A histidine sat in the middle of the site, on a helix of the target, a RelE/ParE family toxin from a type II toxin-antitoxin system of Parabacteroides. The binder was a nanobody, numbered here sequentially along its chain. All structures and binding changes below were computed, and none was observed in an experiment.

Target sequence, possibly a single domain: MAYQVKWMPNAQSQRKEILYYGLQAFGLNAARKMRESIIHMADLLERNPYMGMQEPLLSHYTYTYRSFVFHANYKLVYRVDEATYTIIVVAIWDTRREPKSLANDIDL

Starting nanobody: QVKLQESGGGLVQPGESLTLSCAVSVRLSIFKYVGWYRQAPGKQREMVASIISSGVTIYLDSVKGRFTVSRDNTKNTVKLQMNSLKPEDTAIYYCNAYLRTLTSSTEYWGQGTQVTVSS

Structure prediction before any mutation:
Amino acid sequence: MAYQVKWMPNAQSQRKEILYYGLQAFGLNAARKMRESIIHMADLLERNPYMGMQEPLLSHYTYTYRSFVFHANYKLVYRVDEATYTIIVVAIWDTRREPKSLANDIDL
Amino acid sequence: QVKLQESGGGLVQPGESLTLSCAVSVRLSIFKYVGWYRQAPGKQREMVASIISSGVTIYLDSVKGRFTVSRDNTKNTVKLQMNSLKPEDTAIYYCNAYLRTLTSSTEYWGQGTQVTVSS
């Protein structure tokens, strides 16, 4: 069965914000590379749904959330829906932010 | 037919280095990404390093700073430089290439090469 990645609205907004920050702070080439990294990570997840470690900051929720650090300052936070073969990306998280804020920024 | 062949595995002491090489029978540019996976006894196979044509890389967190994936488009080879090797790096290492077309996707795997880091 082939898995597909779905981006929840908050994750989509975070993706836009990260790309915009990269463009403003480091220029077009840096923003393009960040976009490529995000696409690359999503493609890897489709083939490796459980490659991320279980996310300790979200361990008390009904779903099992996983994360994978794909950049020095960012991790992808997601869950796997086996009923639909869907990888649900709930955040691209800046690991320099306050950890407790993670739950406020995801689409549950 | 796409064929991937690994070389460079072996037995080393902790702290030593190895370079793995993967010869690819077609141009690397056709693949969306190429890279390396590993499988230790009794464990699931895991992605170690992946690289796309622009040079963007993703690494397993436990190997960042120690391993470097690279590609040589003129020789159609993918390499994994493994420095500061640890016993937990002991595994069979597989070259992997991912081809995605408008209508399909296909993974290609090498046969694997054993890396053993003595404890």

That histidine was the target's His40. Beside it, Met41 and Leu44 formed a hydrophobic patch with Phe68 and Phe70 of a strand, while Glu36, Asp43 and Arg47 supplied charges. The binder's CDR2 covered His40 and the patch, and CDR1 and CDR3 faced the Asp43 and Arg47 end. Each trial edited the best design so far, called the template, and was compared with it. Below, edited residues are the binder's and the partners they touch are the target's.

Trial 1 was Tyr33→Phe/Asn96→Pro. In CDR1, Tyr33 lay against His40, Leu44 and Arg47 and hydrogen-bonded to Arg47, which Asn96 in CDR3 only grazed. The variant's predicted grip was looser than before. Phe33 met His40, Asp43 and Leu44 but not Arg47, and Pro96 made no lasting contact. Either the missing hydroxyl or backbone strain from proline could have been responsible.

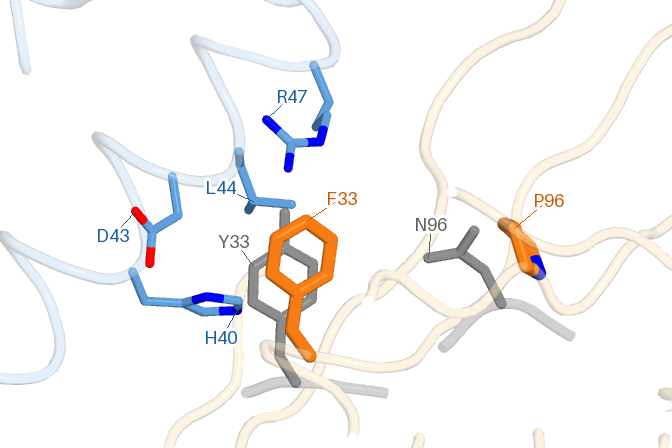
Tyr33→Phe/Asn96→Pro near His40, Asp43, Leu44 and Arg47, with old side chains gray, new ones orange and target residues blue. Throughout, dashed lines are the polar contacts of just the one model drawn; some don't hold up in repeat predictions, and the text doesn't count them.

Trial 2 was Ser50→Gln/Ile58→Gln, both in CDR2. Ser50 hydrogen-bonded to His40 and touched Leu44, and Ile58 rested on His40, Met41, Leu44 and Phe68. The predicted call was much reduced binding. The variant could not be placed reliably, but polar amides were plausibly a poor match for the hydrophobic patch.

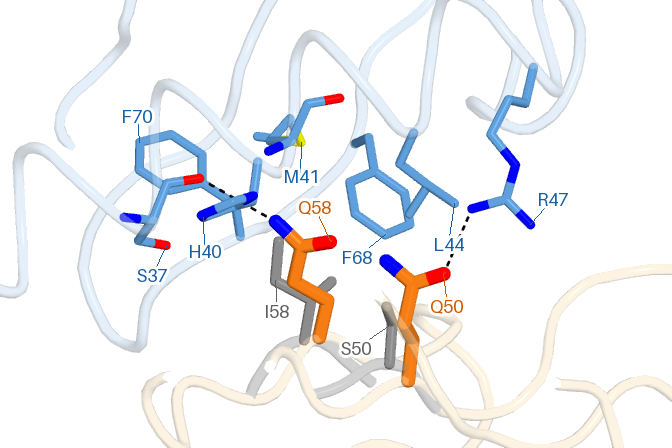
Ser50→Gln/Ile58→Gln near His40, Met41, Leu44 and Phe68.

Trial 3, Tyr33→Asp/Ile58→Phe, replaced the tyrosine bonded to Arg47 and the isoleucine on the patch. The interface was predicted to bind better, and this became the template. Asp33 formed a salt bridge with Arg47, though it lay near the like charge of Asp43. Phe58 kept the isoleucine's partners and added Ser37 and Phe70. Charge pairing and fuller coverage of the patch could both have helped.

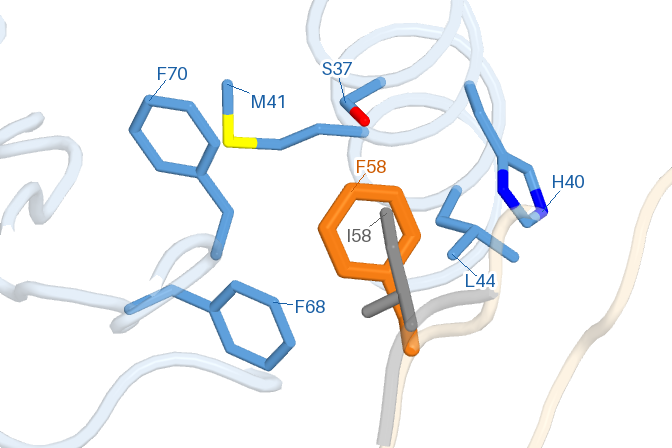
Ile58→Phe among Ser37, His40, Met41, Leu44, Phe68 and Phe70.

Trial 4 was Ser50→Arg/Phe58→Lys/Tyr98→Phe. Ser50 touched His40 and Leu44, Phe58 filled the patch, and Tyr98 in CDR3 leaned on Arg47. These edits likely made a far looser binder. No dependable pose emerged, perhaps because long, charged side chains were costly to bury against the patch.

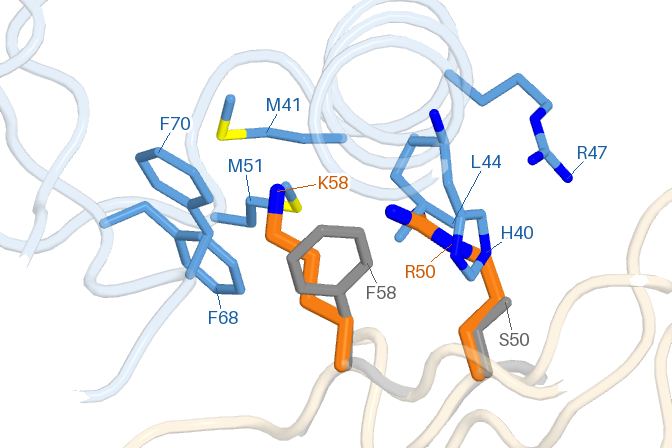
Phe58→Lys/Ser50→Arg near His40, Met41, Leu44 and Phe68, with the variant laid onto the earlier pose.

Trial 5 was Ile52→Phe/Glu107→Asn. Ile52 in CDR2 lay against His40, and Glu107 in CDR3 formed a salt bridge with Arg47. The modelled grip was about the same as before, so the template stayed. Phe52 still touched His40, whose hydrogen bond passed from the binder's Ser50 to its Ser54, while Asn107 hardly reached Arg47. Both edits may have been neutral, or their effects may have cancelled.

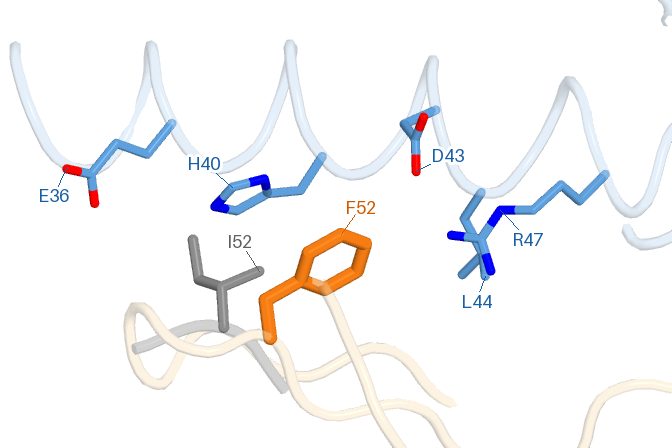
Ile52→Phe near Glu36, His40 and Leu44.

Trial 6 was Ile52→Phe/Val56→Ile/Arg100→Ser. Ile52 touched His40, Val56 in CDR2 touched Ser37, and Arg100 in CDR3 paired with Asp43 and Glu46. The prediction was enhanced binding, and all three edits were carried forward. Phe52 met His40 and Leu44, Ile56 spread across Glu36, Ser37 and His40, and Ser54 again bonded to His40. Ser100 had no stable partner. Closer packing around the histidine may have outweighed the lost salt bridges.

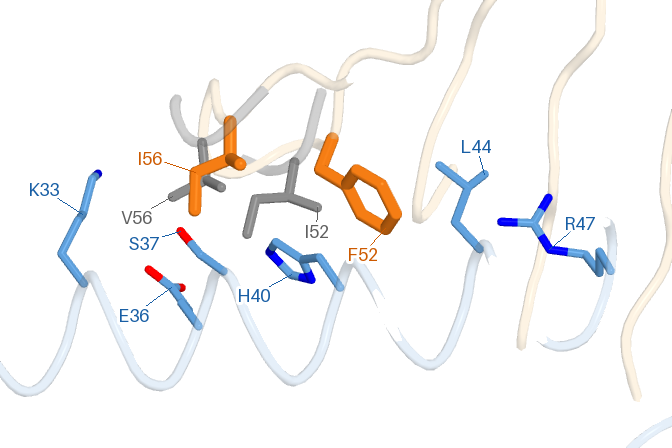
Val56→Ile/Ile52→Phe near Glu36, Ser37, His40 and Leu44.

Trial 7 was Leu99→Arg/Glu107→Asn, both in CDR3. Leu99 had no regular partner, and Glu107 paired with Arg47. The computed interface bound better, making this the template. Arg99 also stayed clear of the target and Asn107 only brushed Arg47, so the contacts did not explain the gain.

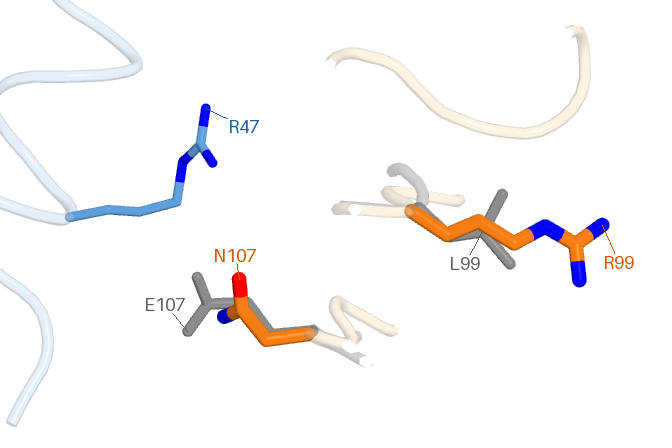
Glu107→Asn/Leu99→Arg, with the target's Arg47.

Trial 8 was Ser54→Arg/Ile56→Arg. Ser54 hydrogen-bonded to His40, and Ile56 lay along Glu36, Ser37 and His40. The edits were expected to make a much looser binder. Its placement was uncertain. Although Glu36 offered an opposite charge, the arginines may have been too bulky this close to the helix.

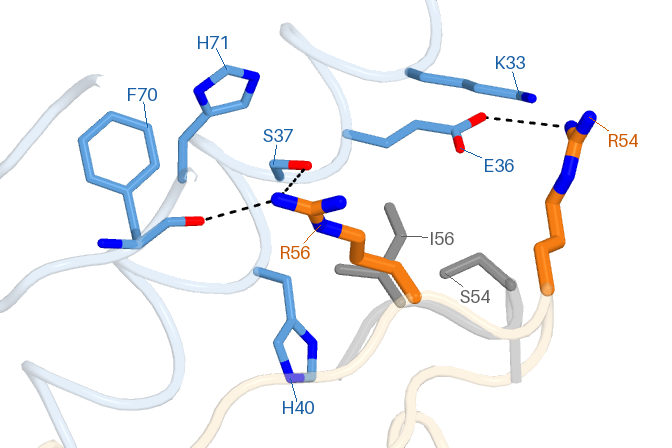
Ile56→Arg/Ser54→Arg near Lys33, Glu36, Ser37 and His40.

Trial 9, Asp33→Tyr/Phe52→Thr, replaced the aspartate paired with Arg47 and the ring on His40. The predicted grip was far looser. Tyr33 touched His40 and hydrogen-bonded to Asp43, and Thr52 touched His40 and bonded to Glu36. Ser54 switched from His40 to Glu36. The new hydrogen bonds apparently could not make up for losing the salt bridge and the aromatic contact.

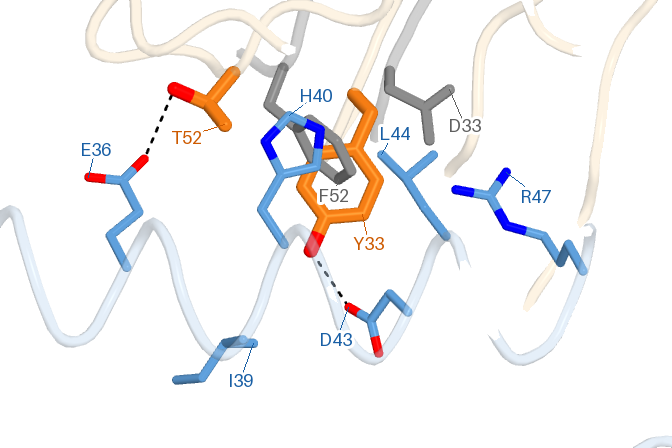
Asp33→Tyr/Phe52→Thr near Glu36, His40, Asp43 and Arg47.

Trial 10 was Phe52→Leu/Ile56→Met/Tyr59→Ile, all in CDR2. Phe52 and Ile56 both rested on His40, and Tyr59 skimmed Phe68. The predicted call was sharply reduced binding. The binder shifted, with Leu52 on His40 and Met41, Met56 on Met41 and Phe70, and Ile59 out of steady contact. Ser54 lost its bond to His40. Since the new residues were all hydrophobic, shape seemed to matter too.

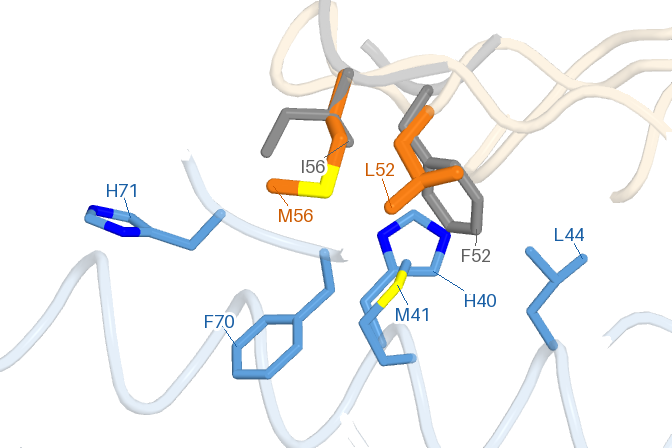
Ile56→Met/Phe52→Leu near His40, Met41 and Phe70, with the old binder laid onto the new pose.

Trial 11, Asp33→Glu/Tyr98→Glu, changed the salt bridge to Arg47 and the ring lying against it. The interface was predicted to bind far worse. The nanobody took a different pose, with Glu33 paired to Lys16 and Glu98 just reaching Ser13. Opposite charge alone was apparently not enough to hold Arg47, perhaps because nearby Asp43 repelled the added acid.

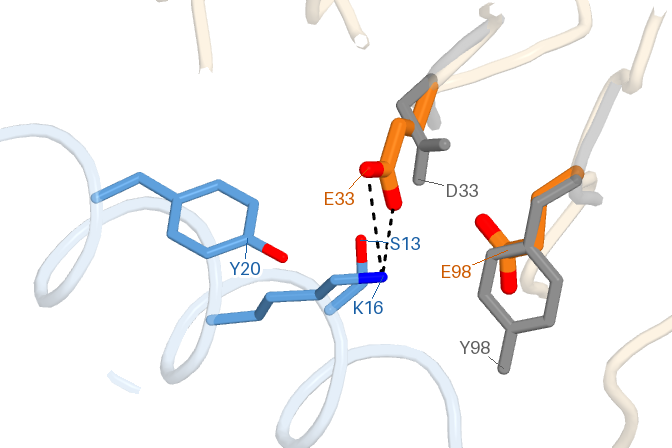
Asp33→Glu/Tyr98→Glu near Ser13, Lys16 and Tyr20, with the old binder laid onto the new pose.

Trial 12 was Phe52→Leu/Ser100→Arg. Phe52 lay on His40, and Ser100 had no lasting contact. The pair likely made a far looser binder. Leu52 touched Glu36 and His40, and Ser54 again turned from His40 to Glu36. Arg100 paired with Asp43, but the binder's Lys32 lost its own bridge to that residue. The arginine thus seemed only to exchange one salt bridge for another while the fit at His40 suffered.

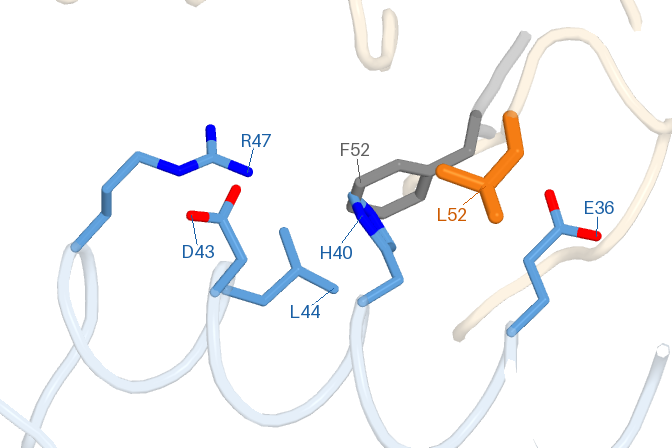
Phe52→Leu near Glu36, His40 and Leu44.

Trial 13, Phe52→Ala/Ile56→Leu, altered both hydrophobic residues flanking Ser54, each of which touched His40. The modelled grip was much looser. Ala52 still met His40, but Leu56 kept only Glu36 and Ser37, and the Ser54 hydrogen bond disappeared. A methyl group and a differently branched chain probably left the histidine poorly enclosed.

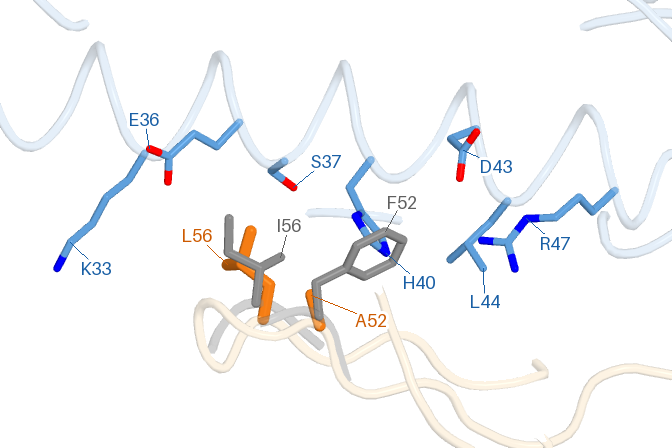
Ile56→Leu/Phe52→Ala near Glu36, Ser37 and His40.

Trial 14 was Asp33→Ile/Phe52→Leu, at the residues holding Arg47 and His40 respectively. The prediction was greatly reduced binding. No trustworthy pose was found. Isoleucine could not pair with Arg47, and leucine lacked a flat face for the histidine, so either edit may have contributed.

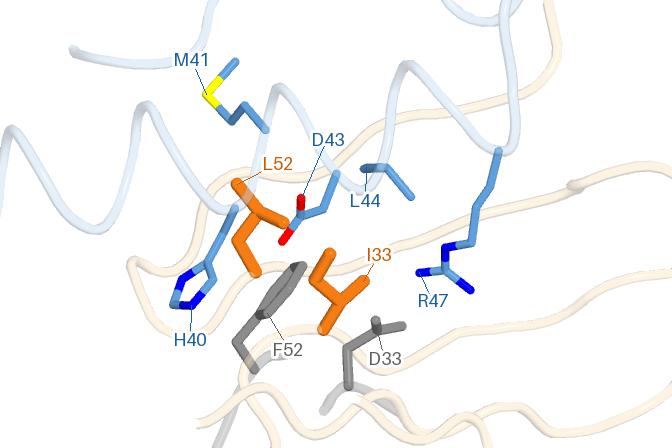
Asp33→Ile/Phe52→Leu near His40, Asp43 and Arg47.

Trial 15 was Ile56→Val/Tyr98→Gly/Asn107→Asp. Ile56 spanned Glu36, Ser37 and His40, Tyr98 lay against Arg47, and Asn107 grazed it. The computed interface bound far worse. Asp107 gained a salt bridge to Arg47, but Gly98 scarcely touched it and Val56 lost Glu36. The binder's framework Lys64 also lost its hydrogen bond to the Val69 backbone. The lost packing, or a more flexible CDR3, probably outweighed the new charge pair.

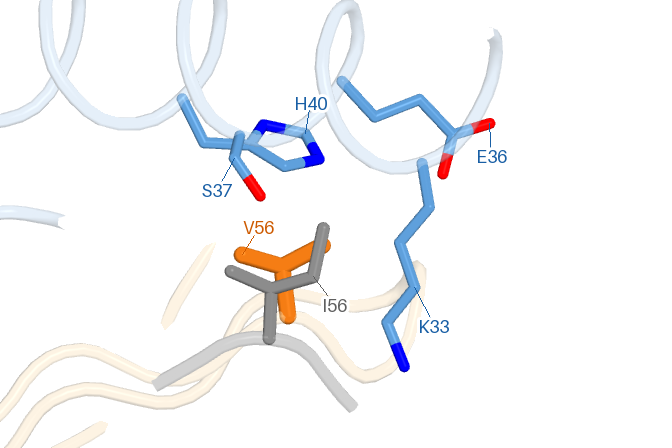
Ile56→Val near Lys33, Glu36, Ser37 and His40.

Trial 16, Phe52→Trp/Phe58→Asp, replaced the rings on His40 and in the patch. These edits were expected to make a far looser binder. The complex could not be modelled with confidence. Burying a carboxylate among Met41, Leu44 and the target's phenylalanines was a likely penalty, which left tryptophan's own effect unknown.

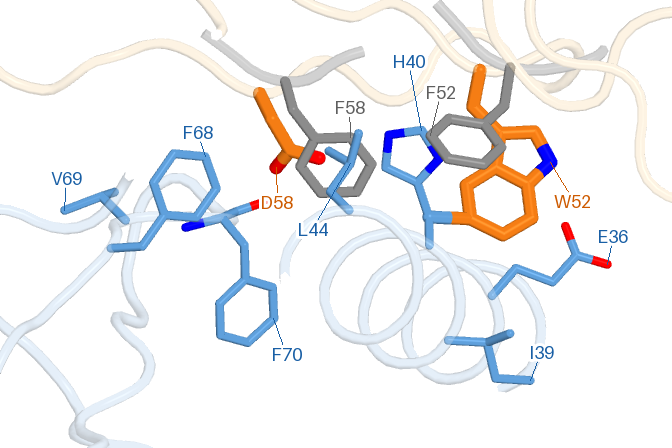
Phe58→Asp/Phe52→Trp near His40, Leu44, Phe68 and Phe70.

Trial 17 was Lys32→Arg/Asp33→Tyr in CDR1, where Lys32 paired with Asp43 and Asp33 with Arg47. The predicted grip was looser than before. Arg32 kept the bridge to Asp43, Tyr33 settled on Leu44, and Tyr98 gained a hydrogen bond to Arg47. As in trial 9, losing the aspartate's salt bridge was a plausible cause, though it was not tested alone.

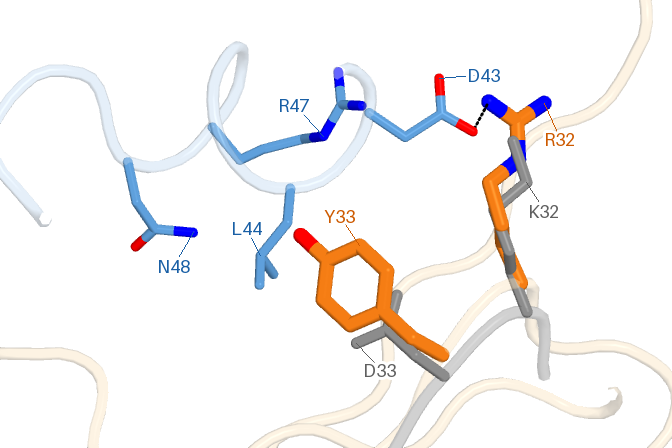
Asp33→Tyr/Lys32→Arg near Asp43, Leu44 and Arg47.

Trial 18 was Ser54→Ala/Tyr98→Ser. Ser54 hydrogen-bonded to His40, and Tyr98 rested on Arg47. The predicted call was much weaker binding. The pose shifted, leaving Ala54 without a steady partner, Ser98 only brushing His40 and Arg47, and Ile56 off the histidine. The hydroxyl and the ring may each have helped to seat the binder.

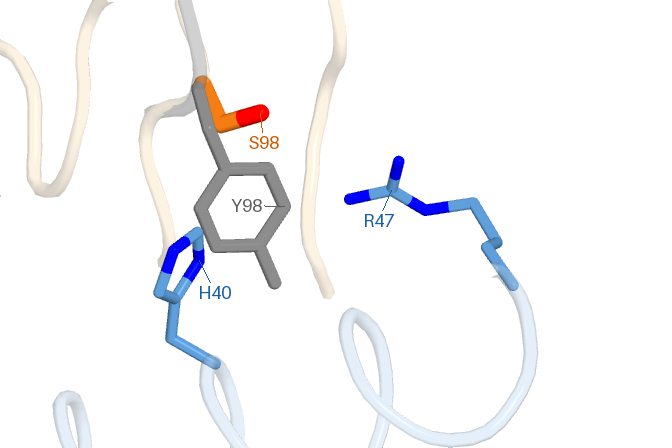
Tyr98→Ser near His40 and Arg47, with the old binder laid onto the new pose.

Trial 19 was Phe52→Tyr/Phe58→Tyr/Asn107→Leu. Phe52 lay on His40, Phe58 filled the patch, and Asn107 skimmed Arg47. The interface was predicted to bind worse. Both rings kept most or all of their packing. Tyr52 added hydrogen bonds to Asp43, Arg47 and the His40 backbone, and Tyr58 to the backbone of Ser37 and Met41, while Leu107 remained marginal. These bonds may not have repaid the cost of stripping water from the hydroxyls.

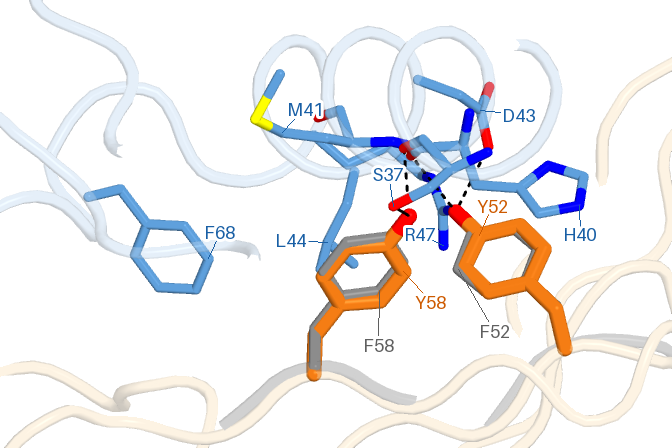
Phe58→Tyr/Phe52→Tyr near Ser37, His40, Met41, Asp43 and Arg47.

The best design overall was the template from trial 7, predicted to bind far better than the start and modelled with a confident interface. It carried Tyr33→Asp/Ile52→Phe/Val56→Ile/Ile58→Phe/Leu99→Arg/Arg100→Ser/Glu107→Asn.

Final nanobody: QVKLQESGGGLVQPGESLTLSCAVSVRLSIFKDVGWYRQAPGKQREMVASIFSSGITFYLDSVKGRFTVSRDNTKNTVKLQMNSLKPEDTAIYYCNAYRSTLTSSTNYWGQGTQVTVSS

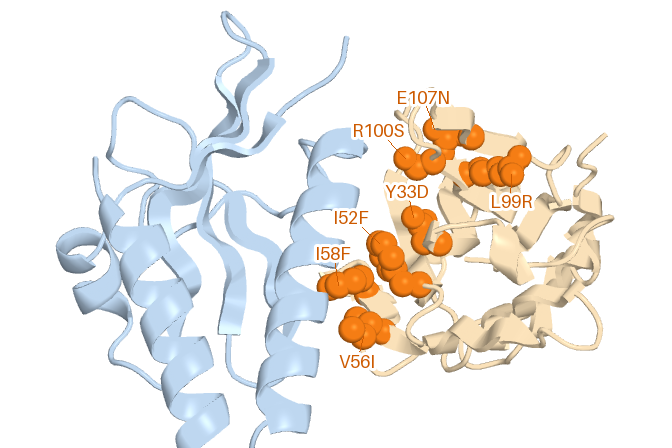
The whole final complex, with the target pale blue, the binder pale orange and side chains that differ from the start as orange spheres.

The predictions favored a binder that enclosed the target's His40 and covered the neighboring patch with CDR2. That meant phenylalanine at 58 against Met41, Leu44, Phe68 and Phe70, phenylalanine at 52 on the histidine, isoleucine at 56 along the helix, and serine at 54 for a hydrogen bond. At the charged end they favored a short acid at 33 and an aromatic ring at 98 for Arg47, with a positive residue at 32 for Asp43. The binder's framework residues Tyr37, Met47 and Lys64 also made contacts but were never varied.

The predictions went against variants with polar or charged residues at 58, long side chains at 50, arginines at 54 and 56, or no ring at 98. Once Phe52 was in the template, every variant replacing it also lost ground. Salt bridges from 100 and 107 appeared dispensable, and extra hydrogen bonds were no guarantee of a gain. Because every trial combined edits, these preferences were inferences, but together they favored preserving the close fit around His40 over adding polar contacts.